The target is an ArpU family transcriptional regulator.

Target sequence: MVKTASKVNDFLHNDLKEYLANAGMHKADLSSPQLTPDAVSHSNSNSAEDNIMKIFDYENKCWAVGCAINNCNKINRQILKSSVIKDISDAEQIMNIGYSDRTFYRKKQEALCEFANRIQYWAFKFNTNIEELRVYQSEENCV

Starting binder sequence: SFEEVLEVARRRLEKLNPKQRKRLEEIMRELYEKDPDESPYTIVARAKYQLSLELQMPEPFRRN

Predicted starting complex, target first:
Amino acid sequence: MVKTASKVNDFLHNDLKEYLANAGMHKADLSSPQLTPDAVSHSNSNSAEDNIMKIFDYENKCWAVGCAINNCNKINRQILKSSVIKDISDAEQIMNIGYSDRTFYRKKQEALCEFANRIQYWAFKFNTNIEELRVYQSEENCV
Amino acid sequence: SFEEVLEVARRRLEKLNPKQRKRLEEIMRELYEKDPDESPYTIVARAKYQLSLELQMPEPFRRN
Repeated sequence: MVKTASKVNDFLHNDLKEYLANAGMHKADLSSPQLTPDAVSHSNSNSAEDNIMKIFDYENKCWAVGCAINNCNKINRQILKSSVIKDISDAEQIMNIGYSDRTFYRKKQEALCEFANRIQYWAFKFNTNIEELRVYQSEENCV
Repeated sequence: SFEEVLEVARRRLEKLNPKQRKRLEEIMRELYEKDPDESPYTIVARAKYQLSLELQMPEPFRRN
């Protein structure tokens, strides 16, 4: 779905940045489940217990995002990592892969939709909440 | 392995006071023993959630 893909793209480029900042993580930490190089200073807060619980929850959200990306099929995983983690432009990806523009954007839409299909399972598995990213057709006129 | 669970949790344990640290480790061990094949990240994520619930409870209602 075009609407689902647009919503996922916005989420991965905006909300995810918020999650990473609040968790004290970098987007490179999403590439694989390994010991993370923690180059970002953790926030200093006056309310240590409340702050740590927020940090833990944002960290669980980041882990869910990472798992959703890493468990996509190979092609979709590569597109999502290239776009979101490595900041590789669409034009550069098209050049490197050898797709037509139309083929690349169709495959990118599929990758974003696969992410939307997988993210709720990982949010549940890690006991956190992430907004529903799937957009259902014709719901704006539902009765 | 439980050592993998502890490694994933290391930076979280450093942020906690000694009582919270001990409690998180206890929760992680309980979860690990129930399902040793579960991903270390899932075990740590669920343990963090459980500790957060316990820290929100009034003291008279906390139980082991």

All structures and binding effects described here are predicted by computation, and none has been measured in a laboratory.

## Round 1: R46->Y

The predicted effect of R46->Y is to weaken binding. In the starting design, R46 on the binder's third helix makes a hydrogen bond to the backbone of target K125. The tyrosine variant cannot be placed reliably on the target, so its contacts are unknown. A rigid ring may be unable to bring a hydrogen-bond donor to the spot that flexible arginine reaches. The starting design remains the parent sequence, the one on which the next edit is made.

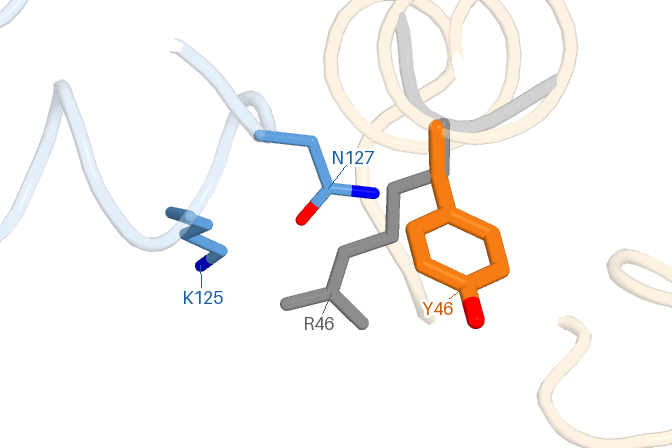
R46->Y overlaid on the parent pose near target K125 and N127, with the old side chain in gray, the new one in orange and target residues in blue. In every panel, a dashed line is a polar contact in that particular model; a bond that most other predictions lack is treated as absent in the text.

## Round 2: R12->E

Relative to the parent sequence, R12->E weakens the modelled association with the target. R12, on the binder's first helix, lies against target F56, E59 and W63 and forms a salt bridge with E59. No dependable pose emerges for the variant, but a glutamate here would presumably replace that attraction with repulsion between two acids. The edit is dropped.

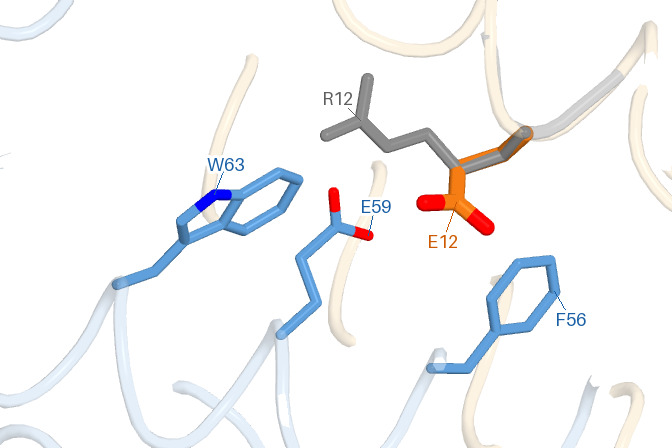
R12->E overlaid on the parent pose, with target F56, E59 and W63.

## Round 3: V8->T and S52->R

With V8->T and S52->R together, predicted binding comes out worse than for the parent sequence. Binder V8, on the first helix, rests against target W63, and binder S52, on the third, against target M53. The variant's placement is uncertain. Threonine puts a hydroxyl into a nonpolar contact and arginine needs much more room than serine, so either could be responsible. Neither is kept.

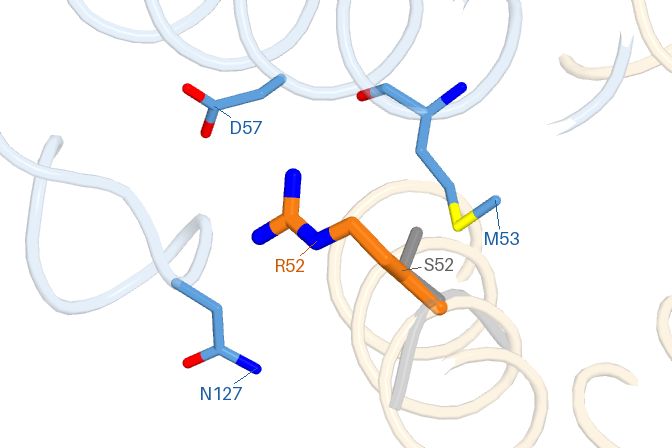
S52->R overlaid on the parent pose, with target M53, D57 and N127.

## Round 4: R12->W

Introduce R12->W and the result is a decline in predicted binding. Tryptophan could in principle lie against target F56 and W63, as the binder's arginine does, but it cannot form the salt bridge to target E59. The variant has no trustworthy pose, so it is only an inference that aromatic bulk fails to make up for the charge. R12 stays.

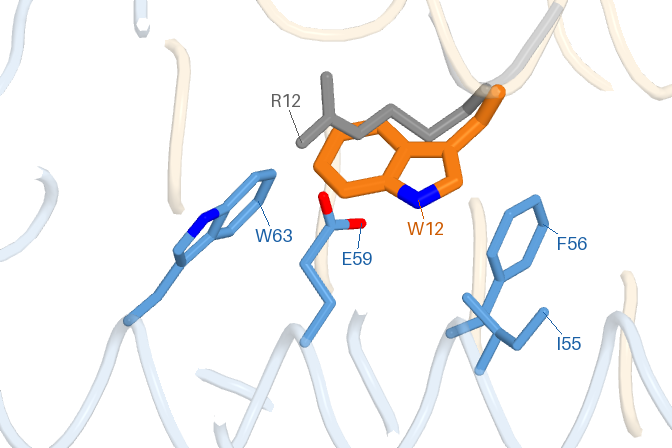
R12->W overlaid on the parent pose, with target I55, F56, E59 and W63.

## Round 5: Y41->M

Binding is computed for Y41->M, and the edit helps greatly. On the binder's third helix, Y41 touches target P33 and W63 and hydrogen-bonds to the backbone of target Q34. Methionine gives up that bond, keeps both other contacts and also reaches target C67 and F126. Its flexible, nonpolar chain seems to fit this hydrophobic patch well enough to outweigh the lost bond. M41 becomes part of the parent sequence.

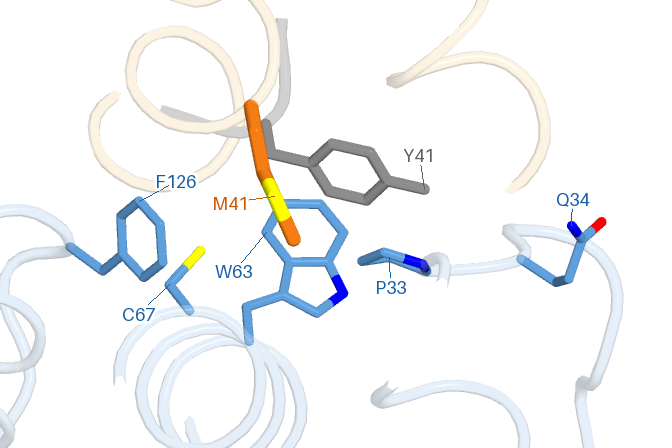
Y41->M among target P33, Q34, W63, C67 and F126.

## Round 6: T42->K and R46->D

What T42->K and R46->D do to predicted binding is weaken it sharply. The two binder positions are a turn apart on the third helix, where T42 sits against target K125 and F126 and R46 bonds to the K125 backbone. The variant yields no reliable complex. The new lysine may be repelled by target K125, and aspartate has no side-chain donor to offer, but the two effects cannot be separated. Both edits are discarded.

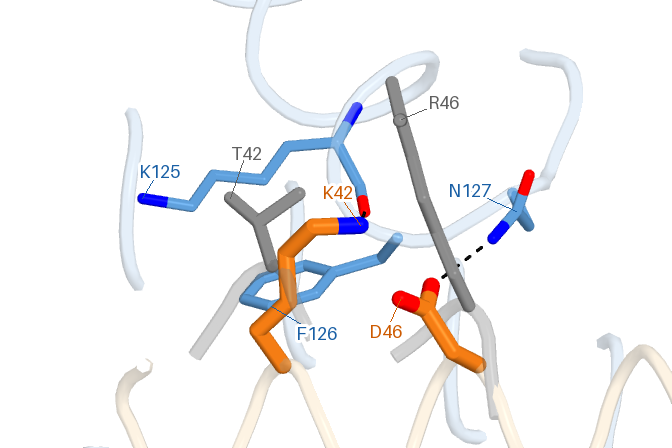
T42->K and R46->D beside target K125, F126 and N127.

## Round 7: R46->N

Compared with the parent sequence, R46->N leaves the predicted association about the same. The binder loses its hydrogen bond to the backbone of target K125, and the asparagine makes one to nearby target N127. One polar contact appears to stand in for the other, which suggests that position 46 does not need a positive charge. With no clear gain, the parent sequence keeps R46.

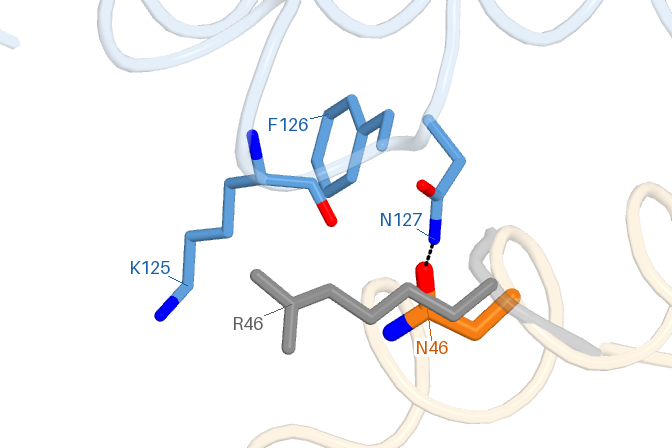
R46->N beside target K125, F126 and N127.

## Round 8: N17->K and R46->N

The pair N17->K and R46->N is computed to be roughly equivalent to the parent sequence. N17, in the loop after the binder's first helix, only grazes target E49, and the lysine finds no lasting partner on the target. Binder N46 again exchanges the bond to the target's K125 backbone for one to its N127. Since that exchange makes little difference alone, the lysine seems to add little too. Neither edit is carried forward.

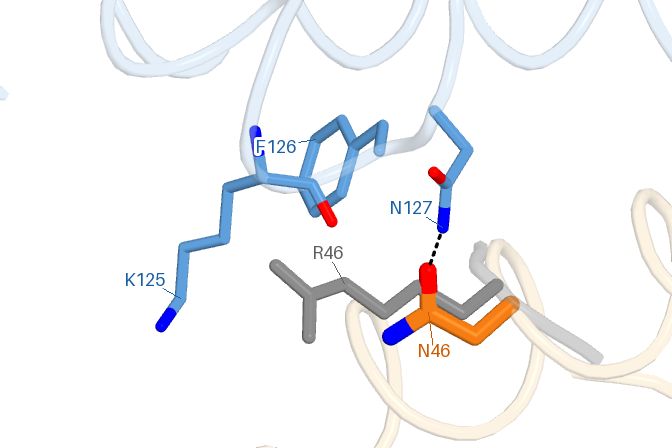
R46->N in the double variant, with target K125, F126 and N127.

## Round 9: Q20->E

Make the edit Q20->E and predicted binding falls steeply. Q20, on the binder's second helix, hydrogen-bonds to target E49 in the starting design, though it only brushes that residue in the current parent. The glutamate holds no steady contact, and the binder shifts on the target. Repulsion from E49 is a plausible cause, as losing so faint a contact would not alone explain the size of the drop. Q20 is retained.

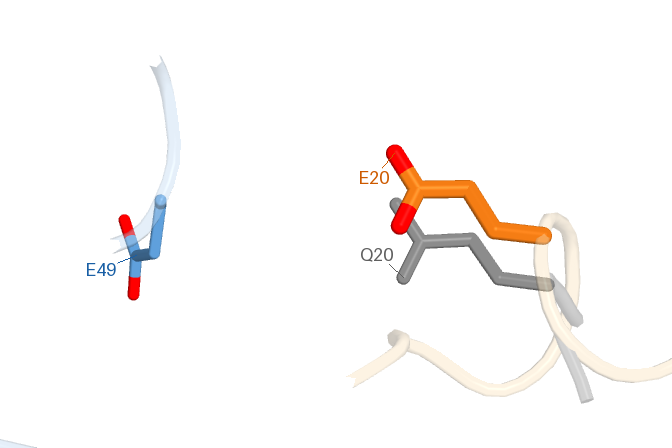
Q20->E with target E49.

## Round 10: K15->R and K48->A

Evaluated together, K15->R and K48->A help predicted binding. On the binder's first helix, K15 leans on target I52. The arginine instead lies against target I55, hydrogen-bonds to the backbone of target A23 and forms a salt bridge with target E59.

On the binder's third helix, K48 contacts target F56 and W63, pairs with E59 and hydrogen-bonds to N60. Alanine keeps only the F56 contact, but binder R12 now picks up a bond to target N60. The two arginines thus appear to take over the polar work of K48, although neither edit can be credited alone. Both enter the parent sequence.

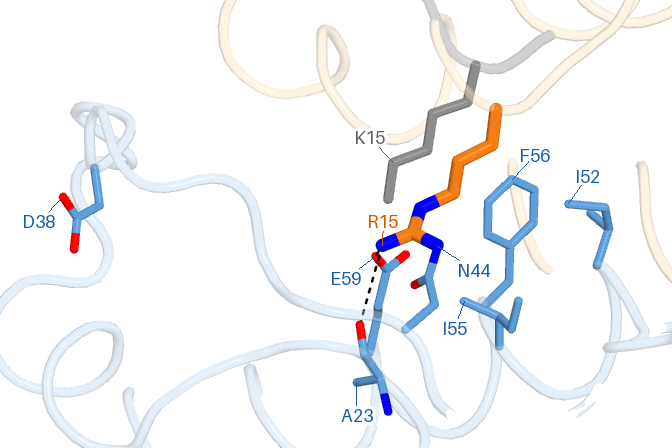
K15->R with nearby target residues, including A23, I52, I55 and E59.

## Round 11: R12->Y and A45->S

The expected effect of R12->Y with A45->S is much weaker binding. Binder R12 now engages target F56, E59, N60 and W63. Binder A45, on the third helix, nestles against target W63 and F126 while its backbone bonds to target N60. The variant cannot be positioned with confidence. Tyrosine removes the charge that pairs with E59, and serine may bury a hydroxyl between aromatic rings, so both could contribute. The parent sequence is unchanged.

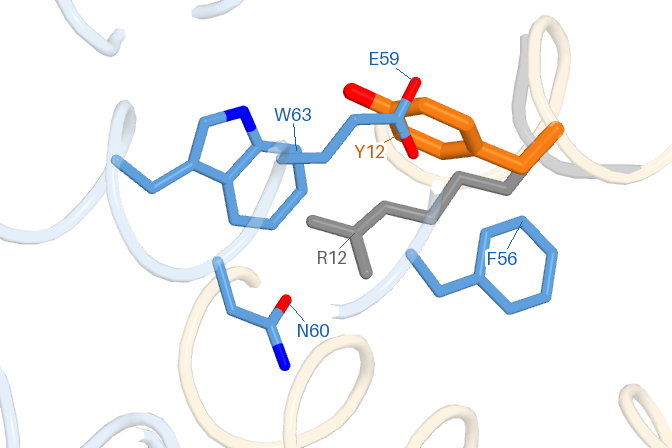
R12->Y overlaid on the parent pose, with target F56, E59, N60 and W63.

## Round 12: R10->K and R46->F

Relative to the parent sequence, R10->K with R46->F greatly weakens the modelled association. Position 10, on the binder's first helix, has no stable target contact with either residue. Binder F46 rests on target N127 but cannot make arginine's bond to the target K125 backbone. Elsewhere, binder R15 gains a contact with target I52, and binder M41 loses one it has in the parent with target L35.

Alongside the tyrosine and asparagine results, this suggests that position 46 suits a non-aromatic hydrogen-bond donor, though a cost from K10 is not excluded. Both edits are dropped.

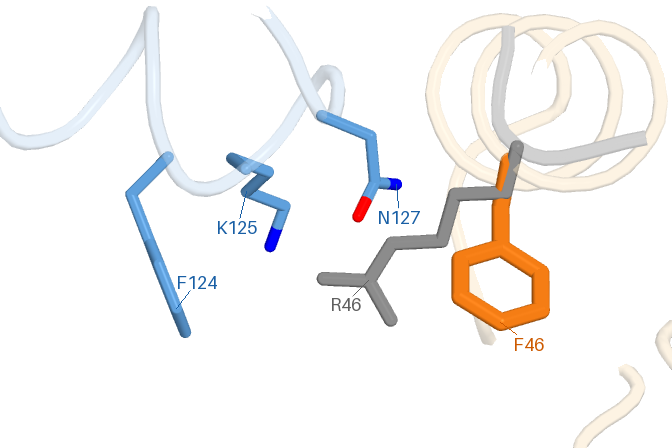
R46->F beside target F124, K125 and N127.

## Round 13: R15->I and L55->M

For R15->I plus L55->M, predicted binding comes out about level with the parent sequence. Binder I15 gives up the bond to target A23 and the salt bridge to target E59, and lies against target H42, I55 and F56. On the binder's third helix, L55 touches target M53, while methionine also reaches target E49 and I52. Broader packing may offset the lost polar contacts, but each edit's share is unknown. Neither is adopted.

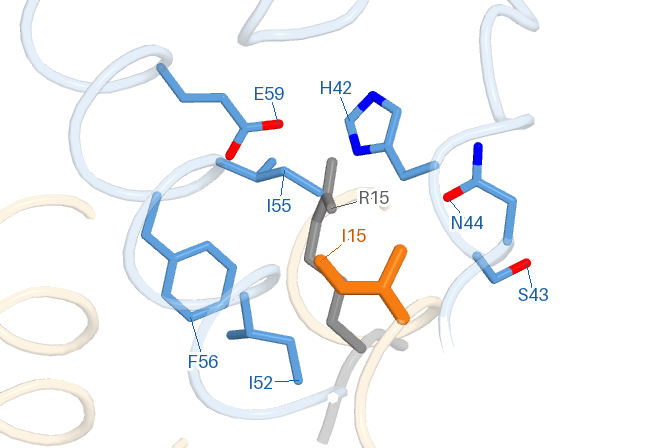
R15->I with nearby target residues, including H42, I55, F56 and E59.

## Round 14: R12->E and E38->Q

Introduce R12->E with E38->Q and a large decline in binding is predicted. Each edit removes a charge used in a salt bridge: binder R12 pairs with target E59, and E38, in the loop before the binder's third helix, with target K125. The arginine's contacts with target F56, N60 and W63 are also at risk, though there is no credible pose to inspect. R12->E is already unfavorable alone in round 2, while the cost of E38->Q is not isolated. Both are set aside.

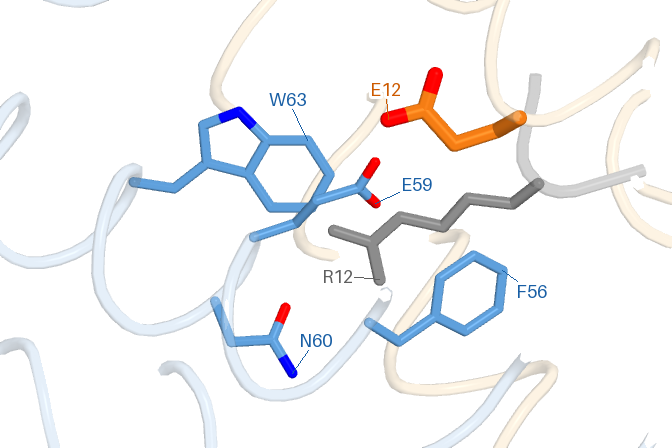
R12->E overlaid on the parent pose, with target F56, E59, N60 and W63.

## Round 15: T42->D

Binding is modelled for T42->D, and the edit hurts it badly. Binder T42 sits against target K125, and aspartate turns that contact into a salt bridge. At the same time, binder E38 loses its own bridge to K125 and binder R46 loses its bond to that residue's backbone. The new acid seems to compete for a lysine that is already well engaged, costing more than it brings. T42 stays.

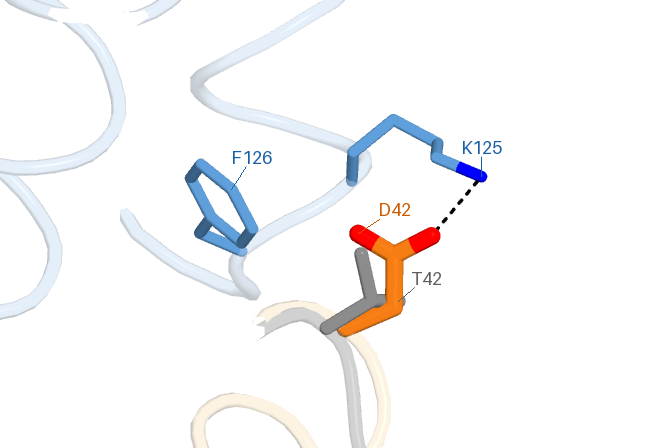
T42->D beside target K125 and F126.

## Round 16: M41->I and Q56->F

What M41->I and Q56->F do to computed binding is weaken it. In the parent, binder M41 touches target L35, W63, C67 and F126. Isoleucine adds target Q34 but no longer reaches C67. Further along the binder's third helix, position 56 contacts target M53 as either glutamine or phenylalanine. The shorter, branched isoleucine may fill the hydrophobic patch less well, although F56 on the binder could also contribute. Neither edit is kept.

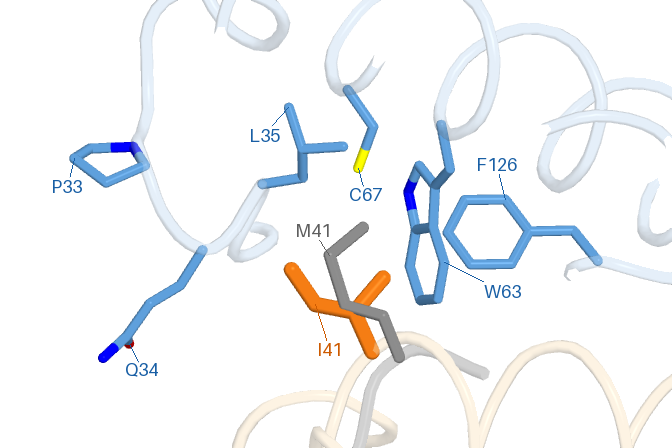
M41->I among target P33, Q34, L35, W63, C67 and F126.

## Round 17: R12->F

Against the parent sequence, R12->F makes the predicted association far weaker. Phenylalanine can supply neither the salt bridge to target E59 nor the hydrogen bond to target N60. Whether it still meets target F56 and W63 is unknown, because the pose is unresolved. As with tryptophan, a ring seems a poor substitute for a side chain that offers both packing and charge. The binder keeps R12.

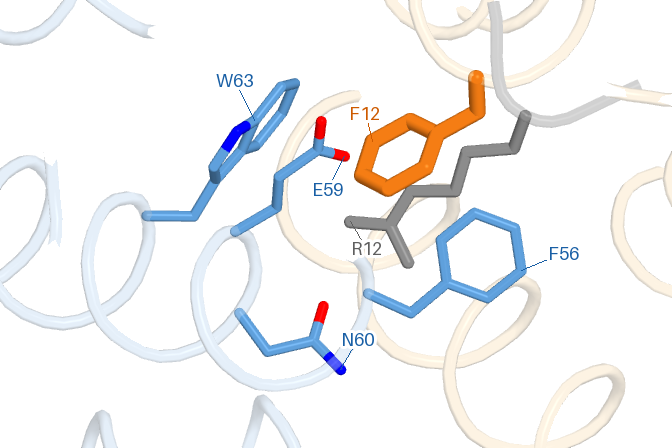
R12->F overlaid on the parent pose, with target F56, E59, N60 and W63.

## The resulting design

The best design is the one from round 10, carrying Y41->M, K15->R and K48->A. It is predicted to bind far better than the starting design, and its interface is modelled with confidence.

Final binder sequence: SFEEVLEVARRRLERLNPKQRKRLEEIMRELYEKDPDESPMTIVARAAYQLSLELQMPEPFRRN

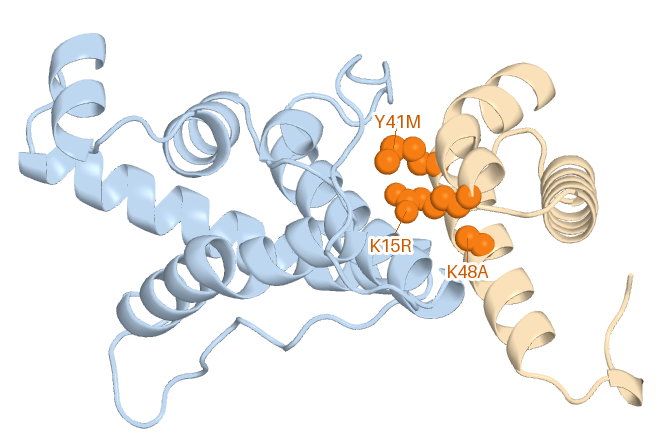
The whole final complex, with the target in pale blue, the binder in pale orange and the side chains changed by Y41->M, K15->R and K48->A as orange spheres.

## What this target wants from a binder

The predictions favor nonpolar side chains around target W63, supplied by binder V8, M41, V44 and A45. Flexible methionine at position 41, reaching target C67 and F126, is the one gain traced to a single edit. Binder L16 and A48 cover target F56, and binder S52, L55 and Q56 surround target M53.

Beside this core, the predictions favor arginine at binder position 12, where it lies along the aromatic rings and engages target E59 and N60. Binder R15 and a small A48 are favored as a pair, though I15 does about as well when accompanied by M55. Around target K125, the favored arrangement is binder E38 for the salt bridge, an uncharged T42, and a hydrogen-bond donor at position 46, either arginine or asparagine.

In the binder, the predictions argue against acids at positions 12, 20 and 42, and against aromatic rings at 12 and 46. Polar replacements at 8 and 45, isoleucine at 41, lysine at 42 and arginine at 52 also deserve caution, although each fares poorly only in combination with another edit and is untested alone.